Researcher: The target is an EthD domain-containing protein from Talaromyces marneffei, possibly just one domain of it. The site spans helices, strands and loops, and the binder is a nanobody, numbered sequentially along its chain.

Target: MAKGILYILVSPGQEVSTEQVHTWFTTTKSSIPGLLATSTYSAIDDQKPEHLAVERVFRTLALQPGPDLPAQDYNDWYEQEHIPLLSEVPGWLKSTRWVLKQATSSKHSNELGGKGLSNFLSVHEWESMASFKTEEFKRATNTPWRDRIIPKLDKSLEERRNFGKGRRI

Starting nanobody: EVQLVESGGGVVQPGGSLRLSCVASRITVDDVDMAWYRQTPGNQRDWLATIEESGKLTYADSVKGRFTVSRDNAKNTVYLQMNSLRPEDTALYYCRDDENEYWGQGTLVTVSS

What does the first candidate, E53W in the binder's CDR2, do?

Modeller: All structures and binding effects here come from prediction, with no laboratory measurement behind them. The starting design has no reliable placement on the target, so its residues have no known partners. E53W ranks worse, and the tryptophan leaves the placement uncertain.

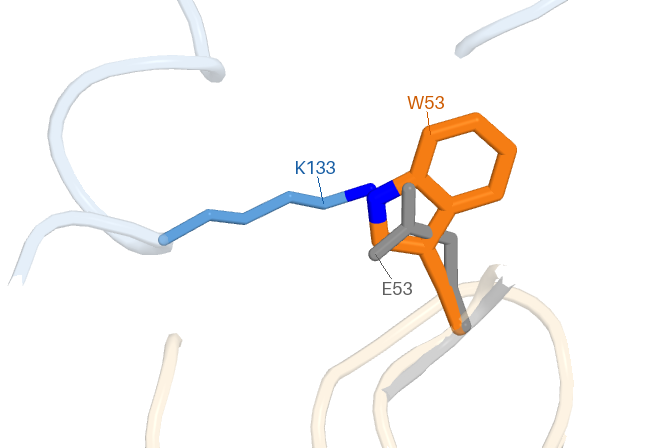
E53W near target K133, with the old side chain gray, the new one orange and target residues blue. Throughout, dashed lines are the polar contacts of just the one model drawn; a bond that most other predictions lack is treated as absent in the text.

Researcher: What about E52N and S54T in CDR2, with R96Q in CDR3?

Modeller: That candidate is inferior to the start by the score. It too lacks a dependable pose, so no contacts explain the drop.

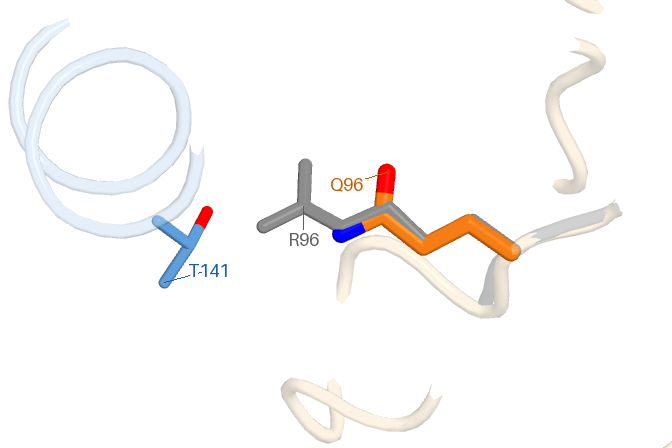
R96Q with target T141.

Researcher: And T50W in CDR2 with D98Q in CDR3?

Modeller: The pair is predicted to be harmful. Adding an aromatic ring and removing a charge yields no settled interface.

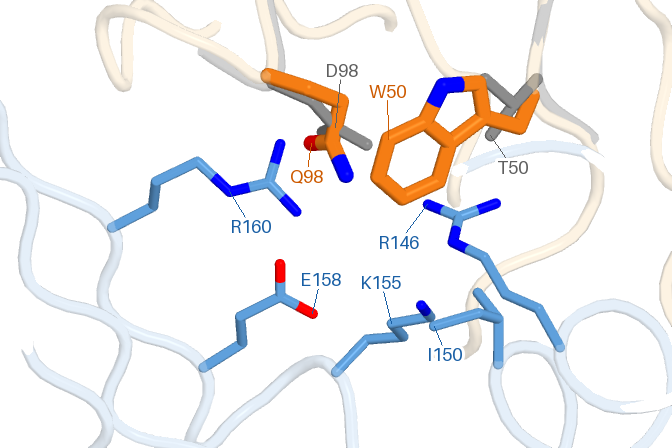
T50W and D98Q with target R146, I150, K155, E158 and R160.

Researcher: Suppose two acids become bases, with D33K in CDR1 and E53R?

Modeller: Expect a weaker binder, again with no clear pose. The site is rich in lysine and arginine, so added positive charge may suit it poorly.

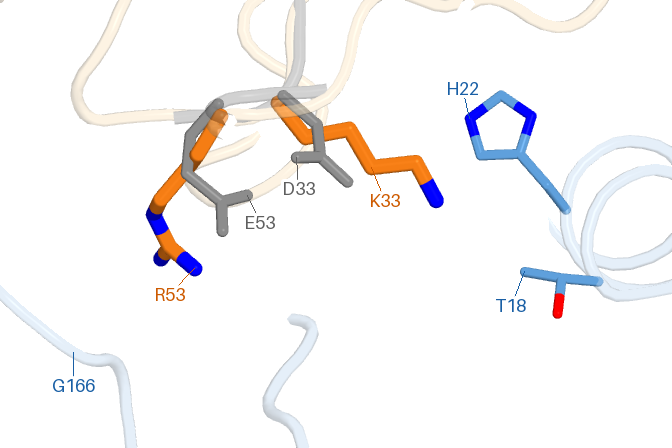
E53R and D33K with target T18, H22 and G166.

Researcher: How does S54K fare alone?

Modeller: It ranks worse than the start. This also adds positive charge, but without a trustworthy pose the cause stays open.

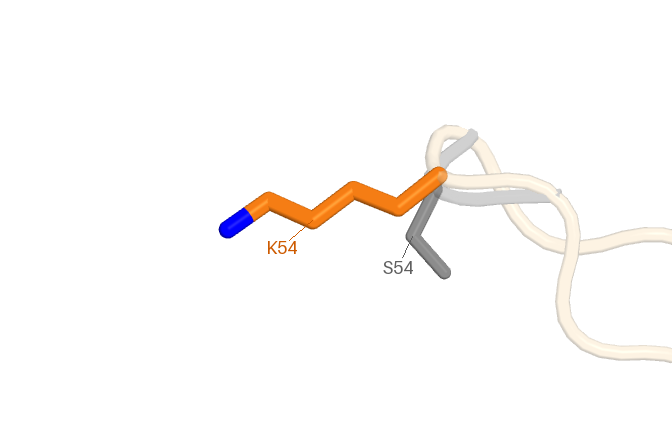
S54K, with no target residue close enough to draw.

Researcher: What about D98E, which lengthens a CDR3 acid?

Modeller: It is predicted to be damaging. The binder remains unplaced, and the start is still the running best.

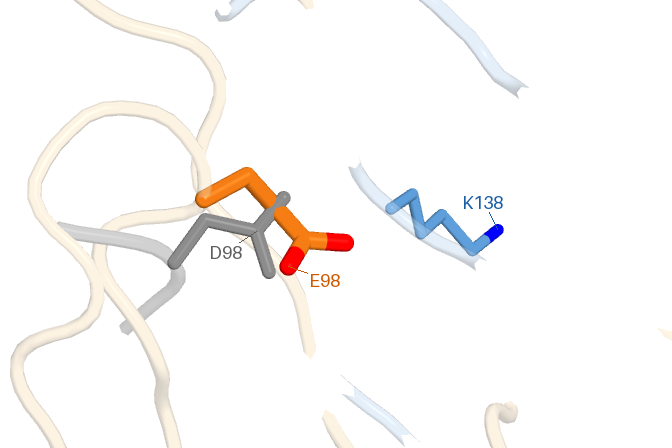
D98E with target K138.

Researcher: Next comes E52Q, with E99I and Y102L in CDR3.

Modeller: This candidate ranks better and becomes the running best, with a defined pose. Binder I99 lies against target F132 and K133, and its backbone hydrogen-bonds to target R59. Q52 and L102 hold no consistent contact. Isoleucine plausibly suits the phenylalanine ring better than glutamate does, though the swaps come together and none can claim the gain alone.

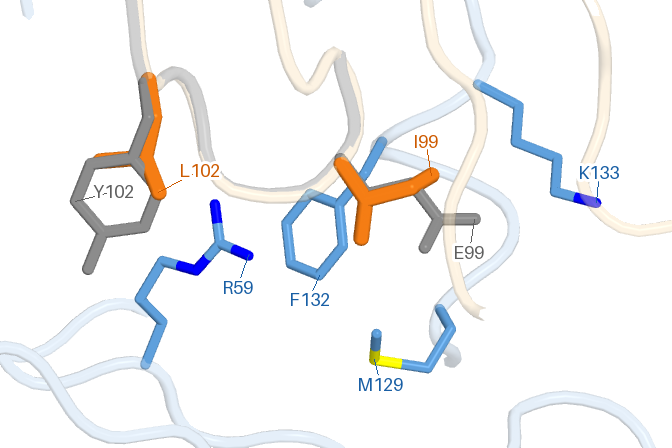
E99I and Y102L with target R59, M129, F132 and K133.

Researcher: On that background, what do D98A and E101V do?

Modeller: Binder D98 rests against target K138 and forms a salt bridge with it. Binder E101 pairs with target R59 and R146 while touching F137 and T141. The candidate ranks far worse, and the pose becomes uncertain. Losing both acids could be responsible, as could a poor fit for branched valine, but the effects cannot be separated.

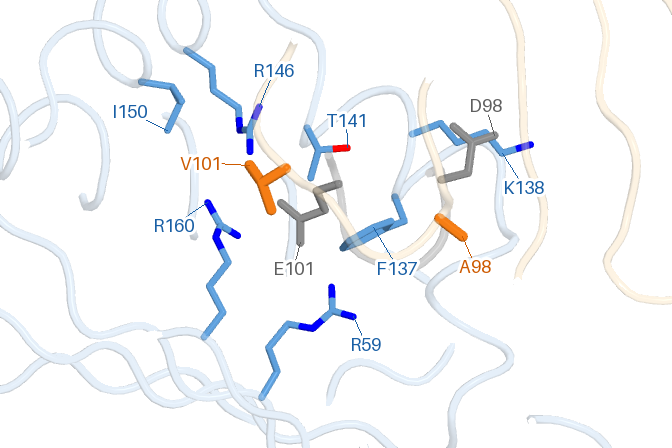
E101V and D98A with target R59, F137, K138, T141, R146, I150 and R160.

Researcher: What if I99, which sits against target F132 and K133, is enlarged through I99W?

Modeller: That is expected to be a weaker binder than the running best. No reliable pose remains, perhaps because the indole ring is too bulky for the space isoleucine fills.

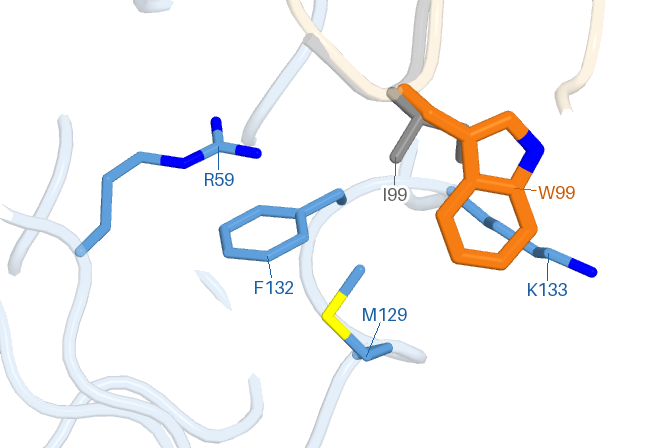
I99W with target R59, M129, F132 and K133.

Researcher: And D98E, I99D and N100Y together?

Modeller: Beforehand, binder D98 pairs with target K138, I99 touches F132 and K133, and N100 hydrogen-bonds to R59. The combination is predicted to be severely damaging, and the binder loses its placement. A charge beside the phenylalanine or a large ring replacing the asparagine could each contribute.

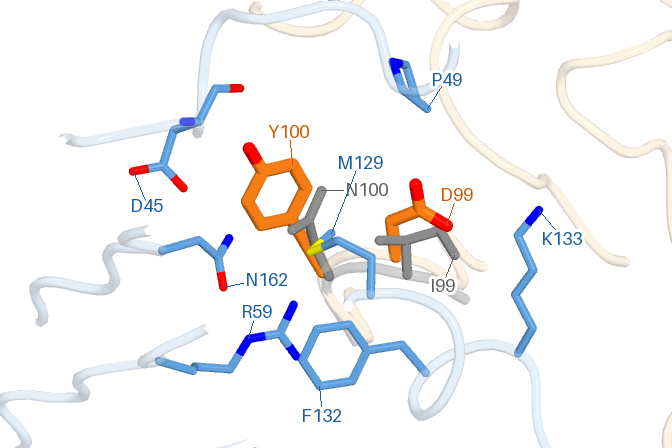
I99D and N100Y with target D45, P49, R59, M129, F132, K133 and N162.

Researcher: How about D98E alone, now that D98 has a salt bridge to target K138?

Modeller: Here it is predicted to be tolerated, ranking about level with the running best, which stays unchanged. Glutamate still touches K138 but loses the salt bridge, so that bridge seems dispensable. This also points toward I99D or N100Y as the trouble in the previous candidate.

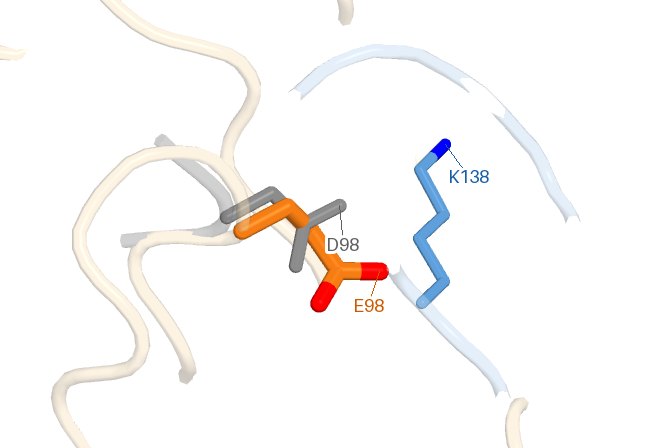
D98E with target K138.

Researcher: In CDR1, binder D31 leans on target K48. What does D31S do?

Modeller: It is superior by the score and is carried forward. Serine keeps no steady contact in this candidate. Elsewhere, binder N100 gains a backbone hydrogen bond to target R160, while I99 loses touch with K133. The benefit may come from a small shift in how the binder sits.

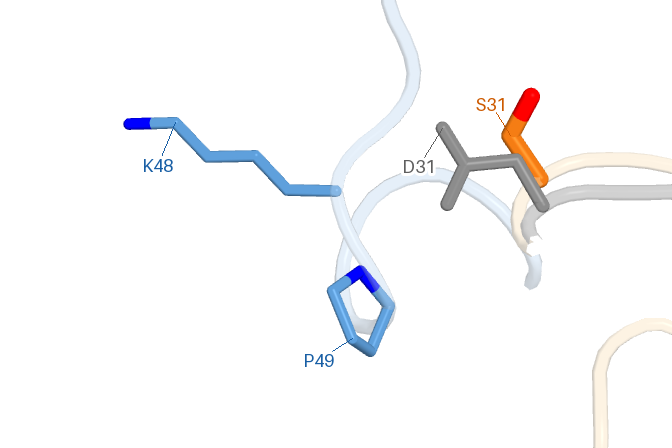
D31S with target K48 and P49.

Researcher: Then E53D with E101A?

Modeller: Binder E53 forms a salt bridge with target K133. E101 now bridges to target R59, R146 and R160 and lies against F137 and T141. The pair is predicted to be advantageous and joins the running best. D53 keeps the K133 bridge. A101 gives up the arginine bridges, retains F137 and T141, and makes a backbone hydrogen bond to R146, while N100 loses its bond to R160. So position 101 does not require an acid. A small side chain may let the loop sit closer, although D53 could also account for the gain.

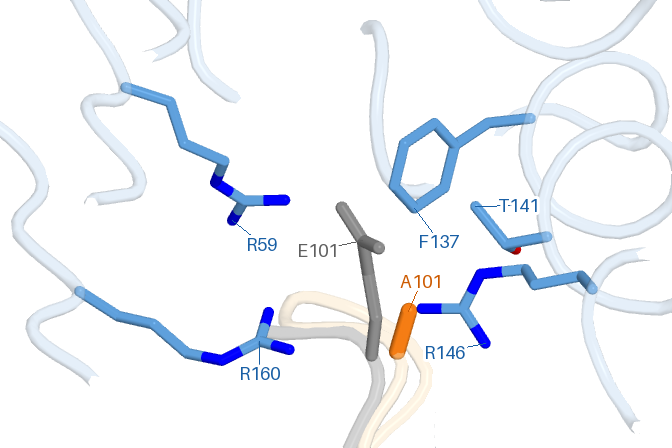
E101A with target R59, F137, T141, R146 and R160.

Researcher: What happens with L102R?

Modeller: By now binder L102 rests against target R160. The swap is expected to give a much weaker binder, and the pose is no longer dependable. Leucine can lie along the hydrocarbon part of that arginine, whereas another positive charge probably repels it.

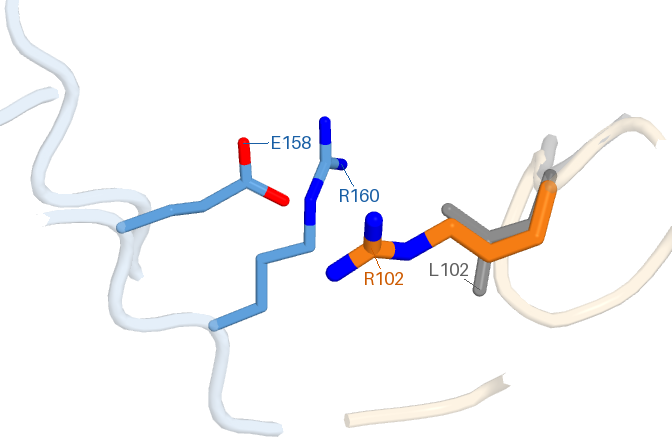
L102R with target E158 and R160.

Researcher: And Q52E, which restores the starting residue?

Modeller: Binder Q52 has no lasting partner on the target. The swap is predicted to be helpful and is kept. E52 forms a salt bridge with target K133, which likely explains the gain. It also suggests that the earlier improvement owed more to E99I or Y102L than to E52Q.

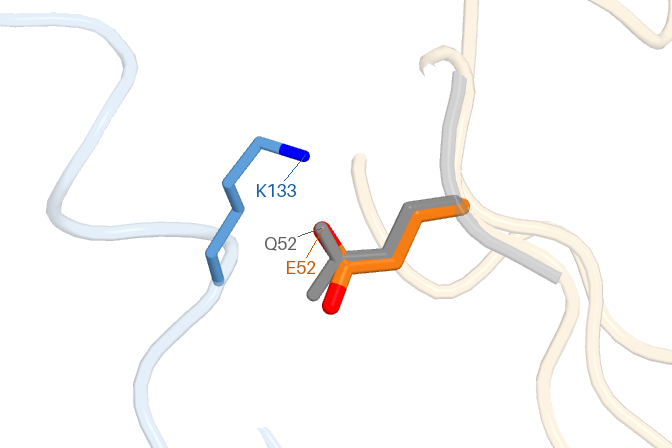
Q52E with target K133.

Researcher: Which design is best overall?

Modeller: That one, carrying D31S, E53D, E99I, E101A and Y102L. It ranks far better than the start and has a confidently predicted interface.

Final nanobody: EVQLVESGGGVVQPGGSLRLSCVASRITVDSVDMAWYRQTPGNQRDWLATIEDSGKLTYADSVKGRFTVSRDNAKNTVYLQMNSLRPEDTALYYCRDDINALWGQGTLVTVSS

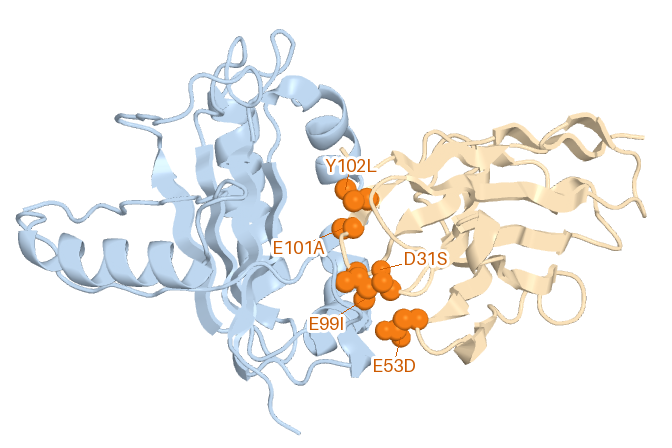
The final complex, with the target pale blue, the binder pale orange and side chains that differ from the start as orange spheres.

Researcher: So what does this target want from a binder?

Modeller: The predictions favor acids facing its lysines. Binder D33, E52 and D53 surround target K133, though D53 also lies near the like-charged target E50. Binder D30 pairs with K48, which the small S31 also touches in the final model. D98 pairs with K138, with glutamate tolerated there.

In CDR3, they favor modest nonpolar side chains: I99 against target F132, A101 against F137 and T141, and L102 along R160. Binder N100 hydrogen-bonds to target R59 and N162, R96 to T141, and the backbone at 99 and 101 to R59 and R146. Framework residues Q44, R45 and W103 meet target N142, with R45 also bridging to D147, though no swap probes them.

The predictions disfavor tryptophan at 99 and, strongly, arginine at 102. They also weigh heavily against D98A with E101V, and against the combination containing I99D and N100Y, without singling out one swap in either.